The binder covered a surface of an ABM domain-containing protein from Alphaproteobacteria that was part helix and part β-strand. The helical portion displayed lysine and arginine among aromatic side chains, while the strands offered backbone for pairing and a mixture of hydrophobic and charged residues.

Target sequence: MILIEGTVRIPPANLEKARGVMEQMIRASRAEAGCIDYAYSVDVLDPGLIRVNERWESREALAAHFKTAHMATWRSFFPELGITDRSLRLYEADPEPI

Starting nanobody: QVQLVESGGGVVQTGDSLMLSCTVSGHIFNIIEMGWFRQTPRKQREFVAAIIVDDDHTIYGNSVKGRFTVSRDNAKNMVYLRMNSLKPEDTAVYFCAVEQITPETTRGGVIIFYWGQGTQVTVSS

Backbone model:
Amino acid sequence: MILIEGTVRIPPANLEKARGVMEQMIRASRAEAGCIDYAYSVDVLDPGLIRVNERWESREALAAHFKTAHMATWRSFFPELGITDRSLRLYEADPEPI
Amino acid sequence: QVQLVESGGGVVQTGDSLMLSCTVSGHIFNIIEMGWFRQTPRKQREFVAAIIVDDDHTIYGNSVKGRFTVSRDNAKNMVYLRMNSLKPEDTAVYFCAVEQITPETTRGGVIIFYWGQGTQVTVSS
């Protein structure tokens, strides 16, 4: 399993403008083969901080995700939306029950 | 960190061809994607083309499909954009972009996306 987690920063004034673009990216990503989970969340204590969480079945599934048109479109919006301070990490991990 | 320098821009006529180059230098670890975007004064930045490093899979924006070709030279860390049958609508600043994974552990890393400074392409009618 591949876990991607981290944060991006967006000016809070741009959140409404970003909503539609983020929704489109999330919906398209969740429909991909091998996507286990894909989510963007606003931090309750910091409205300019978006938490990113993704889970993919395999590196092959993630590689296919990088080949999608919706990924390329999403990246093209970063300058306009003021998305900065991208701090994403990739982990290869096998989840265990607690 | 990583630096991207575009070249090959200029002024051409409708129907002409042009090739853009981007040199990737600095702290290169594991590039996963290389590509091109463009920006006009009146529109948002538009995706043009990308190449995925693991199998050279190529992706094109609808407006350039069939006219533009993206390619790379792994030995030189370069990505190219061959633009054929140019139209006035292709006039834009073209940006090179790269995504890489910088290792932190044997099973994980940091994902970093880089933009170039851009090169102007102008297509006269």

All structures and binding effects described here were predicted by computation, not measured. Residues are numbered sequentially along each chain, without an antibody numbering scheme.

In the starting model, the nanobody's CDR1, CDR2 and framework met the helical portion, including target F66, K67 and R75. CDR3 also reached R75, then ran alongside the target strand, hydrogen bonding to the backbone of L88, L90 and E92. Every change was made in the binder, and each mutant was built from and compared with the incumbent, the best design up to that point.

## Mutant 1: E33W

E33W, in CDR1, ranked far better than the starting design and became the incumbent. The glutamate had formed a salt bridge with target R75; the tryptophan lay against that arginine instead, and binder W115 gained contact with target P79. An indole offers a broad face to an arginine side chain, and binder E99 already supplied a countercharge, so covering R75 was probably worth more than additional negative charge.

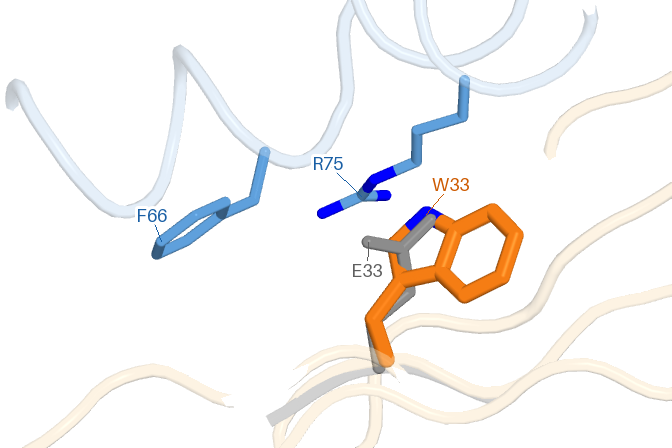
E33W with target F66 and R75; close-ups show old side chains in gray, new ones in orange and target residues in blue. The close-ups each come from a single predicted structure, whose polar contacts are dashed; a bond that most other predictions lack is treated as absent in the text.

## Mutant 2: H57Y + G108S + I111L

H57Y + G108S + I111L was predicted to be beneficial, and all three changes were carried forward. In CDR2, tyrosine rested against target K67 as histidine had. In CDR3, S108 made firmer contact with target Y91 than glycine had. L111 kept the backbone hydrogen bond to target L88 and the contact with I4, while its packing shifted from L90 to L88. A closer fit along the strand was plausible, but no single change could be credited.

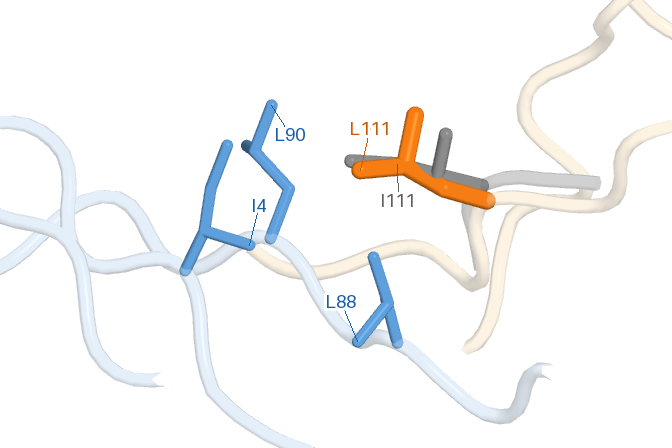
I111L beside target I4, L88 and L90.

## Mutant 3: I28L + W33S + T106P

I28L + W33S + T106P ranked far worse. Position 28 in CDR1 had no lasting contact with either side chain, and proline in CDR3 gave up T106's faint touch on target E92. W33 only grazed target F66 and R75 in the incumbent's model, but serine reached neither. Binder I52 also lost target F66, and L111 moved from target I4 toward R89 and L90. The loss of tryptophan's bulk was a likely cause, though not isolated here.

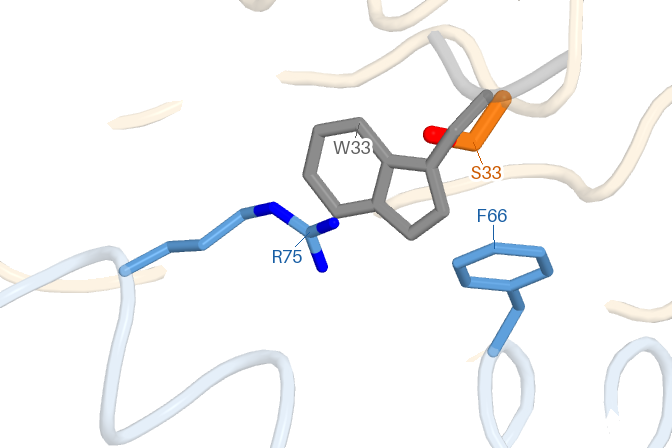
W33S with target F66 and R75.

## Mutant 4: V110E

The CDR3 change V110E was predicted to be neutral and was not kept. Valine had leaned on target R89, whereas glutamate only brushed L88 and R89. Binder W33 gained a hydrogen bond to the backbone of target F66. Placing an acid near an arginine did not, in this model, produce a salt bridge.

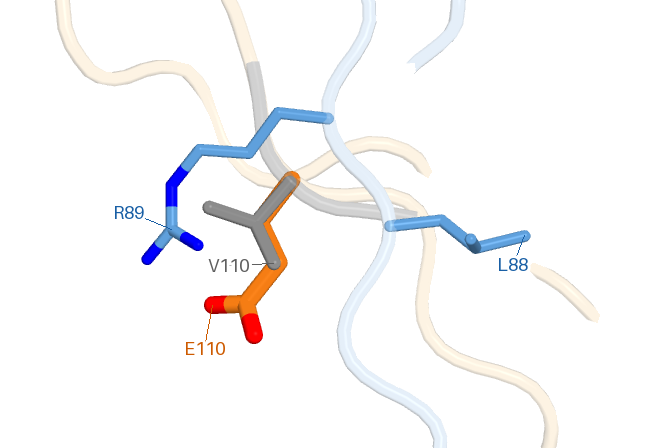
V110E next to target L88 and R89.

## Mutant 5: W33S

W33S on its own was expected to reduce affinity greatly. Serine again lost the light contacts with target F66 and R75, showing that this change could account for the result of mutant 3. Such slight contacts did not fully explain so large an effect. Since tryptophan outranked both glutamate and serine, it may have filled space between those target residues or supported neighboring binder side chains.

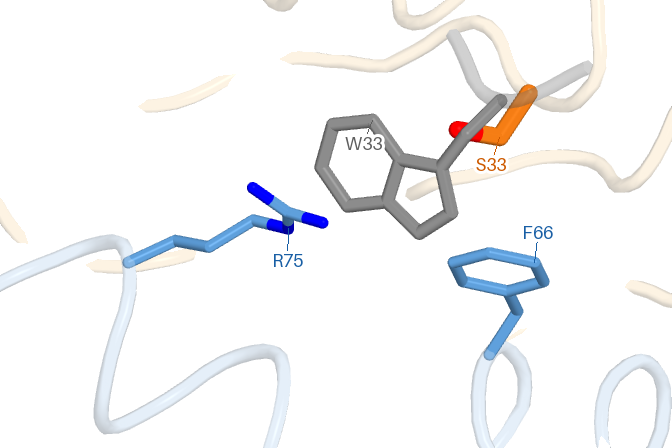
Position 33, changed from tryptophan to serine, near target F66 and R75.

## Mutant 6: Y57D + E104P + V110I

With Y57D + E104P + V110I, the design ranked worse. D57 in CDR2 stayed against target K67 and added a salt bridge to it. In CDR3, I110 preserved valine's contact with target R89, but P104 lost both the packing and the salt bridge that glutamate had made there. The new ion pair did not offset the costs, which may have included losing the aromatic ring or constraining the loop.

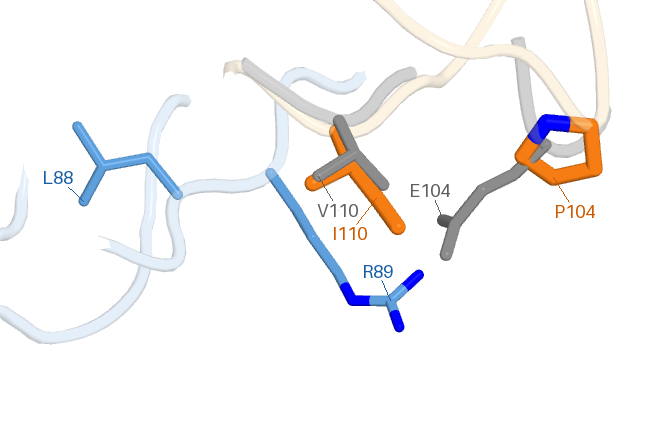
V110I and E104P with target L88 and R89.

## Mutant 7: I59Y + S108M + F113Q

I59Y + S108M + F113Q was predicted to be strongly deleterious. No reliable binding arrangement emerged, so the new contacts were unknown. In the incumbent, CDR2 residue I59 had touched target K67, while in CDR3 S108 had met target Y91 and F113 had lain against R75 and F78. Crowding by the two larger side chains, or loss of the phenyl ring, could each have been responsible.

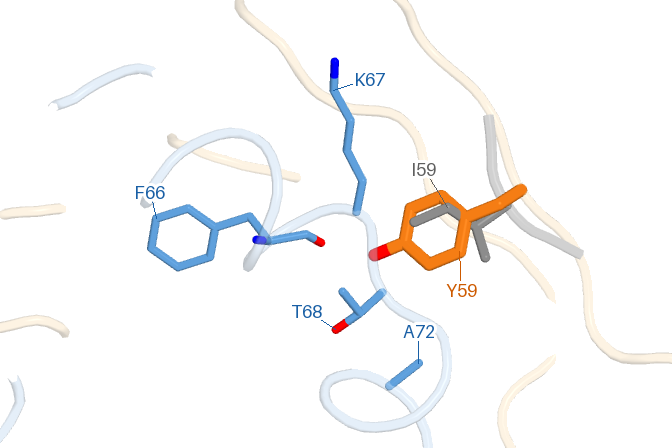
I59Y overlaid on the earlier design's pose, with target F66, K67, T68 and A72.

## Mutant 8: Y57D + G109M + L111E

The combination Y57D + G109M + L111E ranked far worse. D57 formed a salt bridge with target K67 but lacked tyrosine's packing. M109 and E111 retained their backbone hydrogen bonds to target L90 and L88, yet E111 lost target I4, and binder R107 lost its backbone pairing and packing with target E92. A carboxylate in a hydrophobic site is costly to strip of water, making L111E a reasonable, unconfirmed suspect.

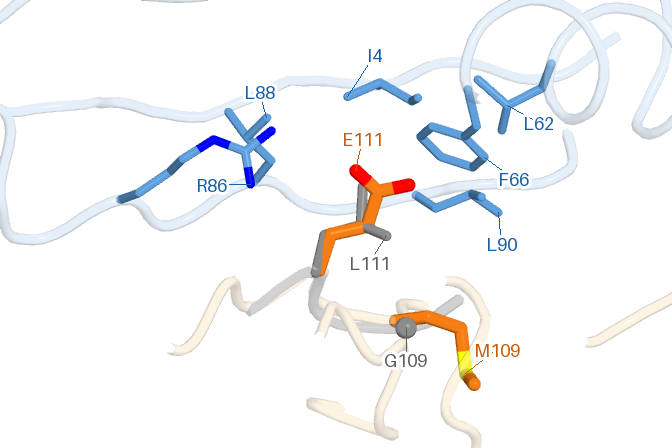
L111E and G109M among target I4, L62, F66, R86, L88 and L90.

## Mutant 9: D55F

The single CDR2 change D55F was expected to reduce affinity sharply. Phenylalanine rested on target K67 but could not replace aspartate's salt bridge. Binder F47 gained target S76, while binder Q44, L111 and F113 lost target F77, I4 and R75, respectively. These widespread effects suggested that the small acid helped set the position of the whole nanobody.

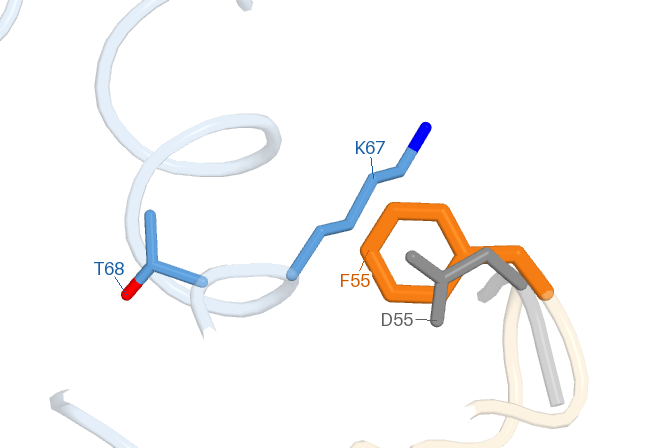
D55F with target K67 and T68, the old binder superimposed on the new pose.

## Mutant 10: Y57P + G109Q + F113S

Y57P + G109Q + F113S ranked far below the incumbent, and the binder could not be placed with confidence. The changes removed the ring beside target K67, added a side chain where glycine paired with target L90, and removed the ring against target R75 and F78. As in mutant 7, F113 had become polar, but the accompanying changes prevented a firm attribution.

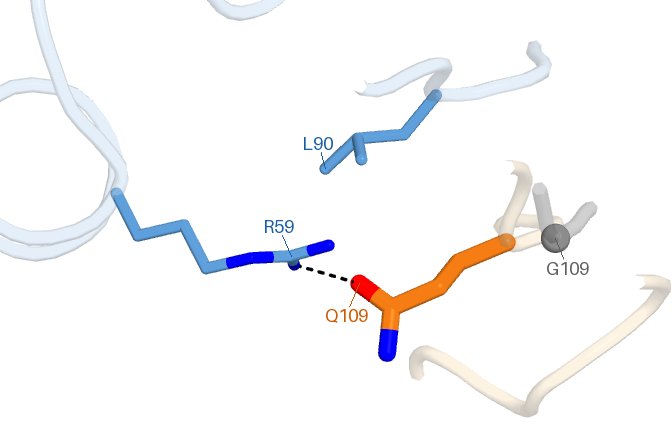
G109Q near target R59 and L90.

## Mutant 11: Y57F + E104I + R107S

Y57F + E104I + R107S was predicted to leave affinity about unchanged, and the incumbent stayed. F57 still lay against target K67, suggesting that the tyrosine hydroxyl was dispensable. I104 touched target R89 without a salt bridge, and S107 kept only the backbone pairing with target E92. Binder V110 lost target R89, while L111 gained L90. Unless gains masked losses, the charges at 104 and 107 contributed little.

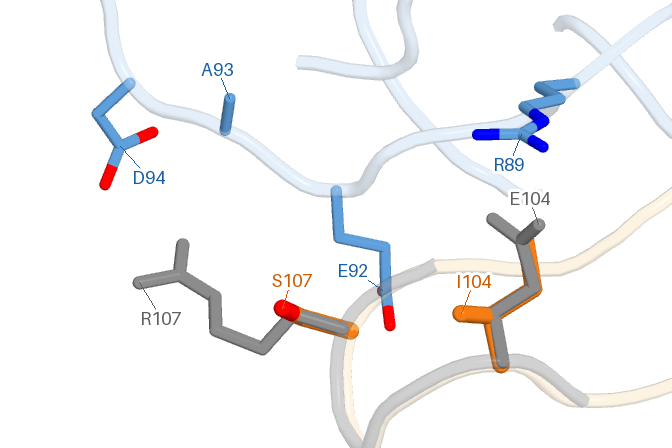
R107S and E104I with target R89, E92, A93 and D94.

## Mutant 12: T102L + T106P + V110E

T102L + T106P + V110E, all in CDR3, was expected to enhance affinity and became the incumbent. Neither L102 nor P106 made persistent contact with the target, though T106 had grazed target E92. E110 now both lay against target R89 and formed a salt bridge with it. Because V110E alone had been neutral, the gain apparently required one or both companions, perhaps through an effect on loop shape.

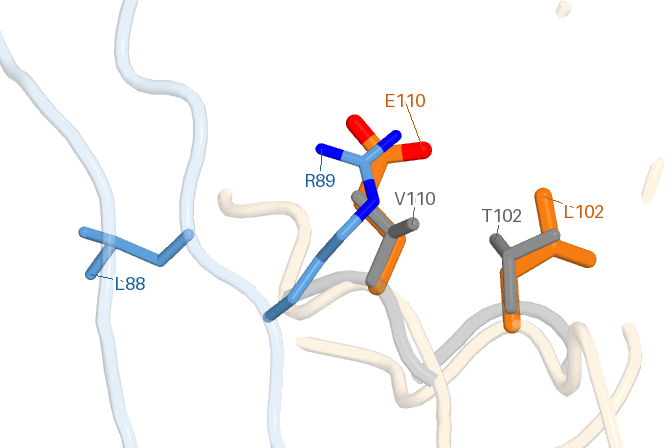
V110E and T102L with target L88 and R89.

## Mutant 13: W33S + Y57D + E99D

A strongly deleterious effect was predicted for W33S + Y57D + E99D. S33 again fell short of the target, D57 scarcely reached target K67, and binder I52 lost target F66. In CDR3, E99 had formed salt bridges with target R75 and R86, but the shorter aspartate held only R75. W33S had already been damaging alone, so the cost of the other changes remained uncertain.

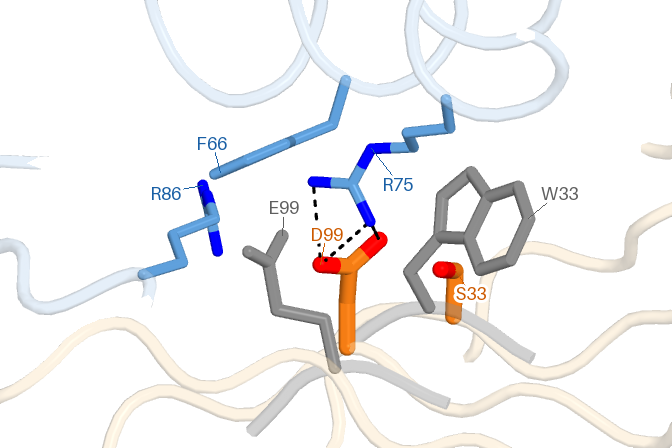
E99D and W33S beside target F66, R75 and R86.

## Mutant 14: F29S + P103R + I112V

F29S + P103R + I112V ranked about level with the incumbent and was not adopted. Position 29 in CDR1 stayed clear of the target, and position 112 in CDR3 remained at the fringe of target R86. Unlike proline, R103 reached the target, forming a salt bridge with E92 but also approaching the positive R59. Binder E104 lost its packing against target R89. Attraction and repulsion may have roughly canceled.

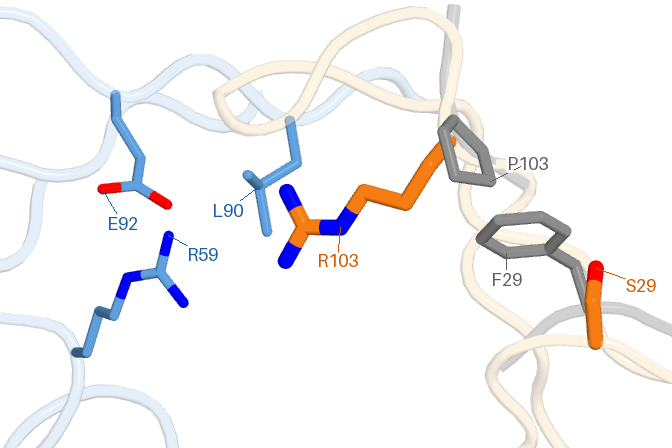
P103R and F29S with target R59, L90 and E92.

## Mutant 15: I101L + P103R + T105S

The CDR3 set I101L + P103R + T105S was predicted to be neutral and was set aside. I101 had brushed target R59 and L90, whereas leucine brushed only L90; position 105 made no lasting contact. R103 again sat between the opposite charges of target E92 and R59. Binder E104 and L111 lost packing against target R89 and L88, respectively. Once more, a new salt bridge beside a like charge brought no net gain.

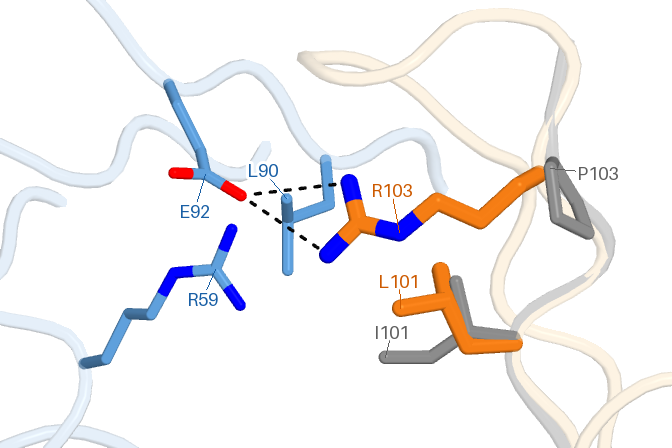
P103R and I101L near target R59, L90 and E92.

## Mutant 16: T58L

T58L, in CDR2, ranked much the same as the incumbent, which was retained. Although its neighbors Y57 and I59 both touched target K67, neither threonine nor leucine at 58 engaged the target. The added hydrophobic surface presumably had nothing to bury itself against.

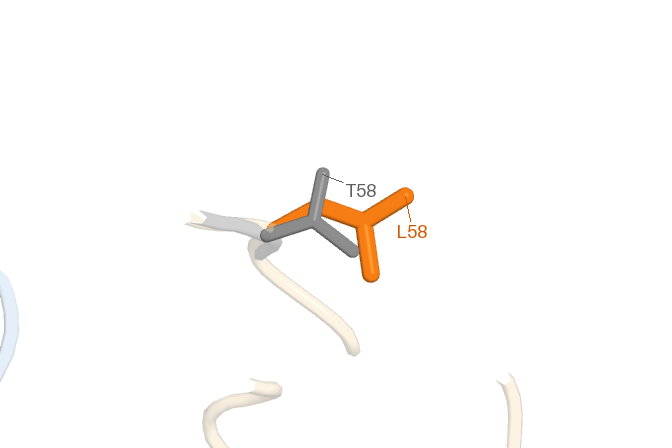
T58L, with no target residue near enough to be drawn.

## Mutant 17: E99R + E104S + G109L

E99R + E104S + G109L was expected to reduce affinity severely, and gave no dependable model of the complex. All three lay in CDR3. E99 had paired with target R75 and R86, E104 with target R89, and G109 with the backbone of target L90. Putting an arginine beside two target arginines was the most obvious chemical conflict, although the other changes could have contributed.

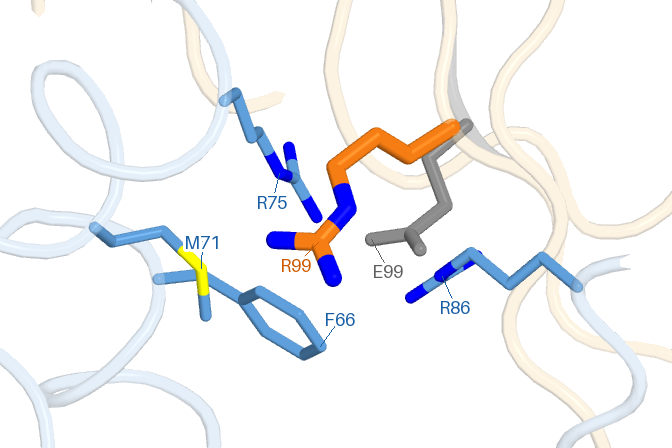
E99R placed on the earlier design's pose, with target F66, M71, R75 and R86.

## Mutant 18: S108P

S108P alone ranked far worse, leaving the binder's position uncertain. Serine had touched target Y91 and lay between binder R107 and G109, both of which paired with the target backbone. Glycine and serine had each accommodated that pairing. Proline restricts backbone rotation and lacks an amide hydrogen, so it probably distorted this stretch of CDR3.

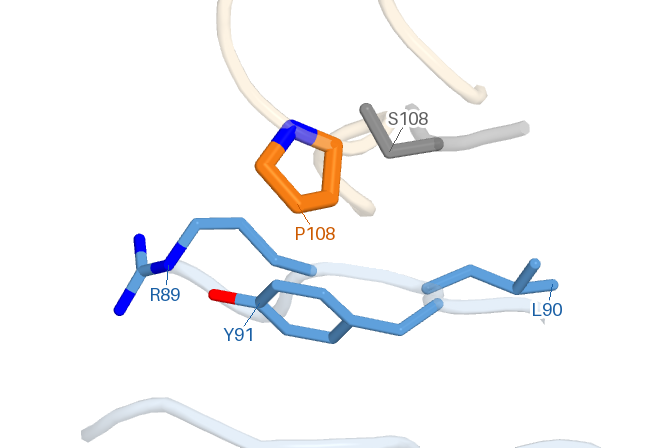
S108P alongside target R89, L90 and Y91.

## Mutant 19: Y57R + S108G + L111R

Y57R + S108G + L111R was predicted to be highly deleterious, with no trustworthy placement of the binder. Arginines replaced the ring beside positively charged target K67 and the leucine nestled among target I4, L88 and L90. Glycine removed the side chain that had touched target Y91, but had been tolerated in the starting design. Repulsion at 57 and a buried charge at 111 were therefore the likelier causes.

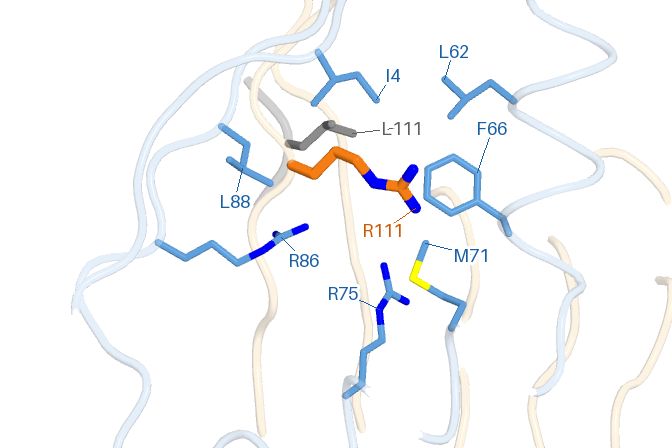
L111R overlaid on the earlier design's pose, with target I4, L62, F66, M71, R75, R86 and L88.

## What the target wanted from a binder

The best design overall was mutant 12, carrying E33W + H57Y + T102L + T106P + G108S + V110E + I111L. It ranked far better than the starting nanobody, and its interface was predicted with confidence.

Final nanobody: QVQLVESGGGVVQTGDSLMLSCTVSGHIFNIIWMGWFRQTPRKQREFVAAIIVDDDYTIYGNSVKGRFTVSRDNAKNMVYLRMNSLKPEDTAVYFCAVEQILPETPRSGELIFYWGQGTQVTVSS

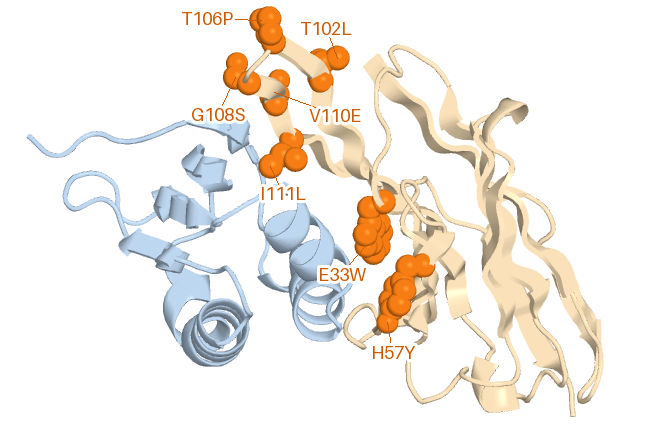
The whole final complex, with the target in pale blue, the binder in pale orange and side chains differing from the start as orange spheres.

On the helical side, the predictions favored tryptophan at binder position 33, near target F66 and R75, and aspartate at 55, paired with target K67. These preferences had the firmest support, coming from single changes. Combined changes pointed, less certainly, to an aromatic ring at 57 against target K67, glutamate at 99 reaching target R75 and R86, and phenylalanine at 113 against R75. Binder I32, F37, Q44, R45, F47, I52 and W115 also contacted the helical surface but were never varied.

Along the strand, the predictions favored intact backbone pairing from binder positions 107, 109 and 111, with a small residue such as serine at 108 and an aliphatic one such as leucine at 111, against target I4, L88 and L90. Glycine at 109 was the safest choice, although its replacements were never tested alone. Glutamate at 110 suited target R89, but was beneficial only in combination with L102 and P106. Positions 58, 104 and 107 appeared more permissive.

The clearest changes to avoid were serine at 33, phenylalanine at 55 and proline at 108. Charge at 111, arginine at 57 or 99, and polar residues at 113 appeared only in combinations that ranked far worse. Across this surface, the predictions favored well-fitted side chains and preserved strand pairing over simply adding salt bridges.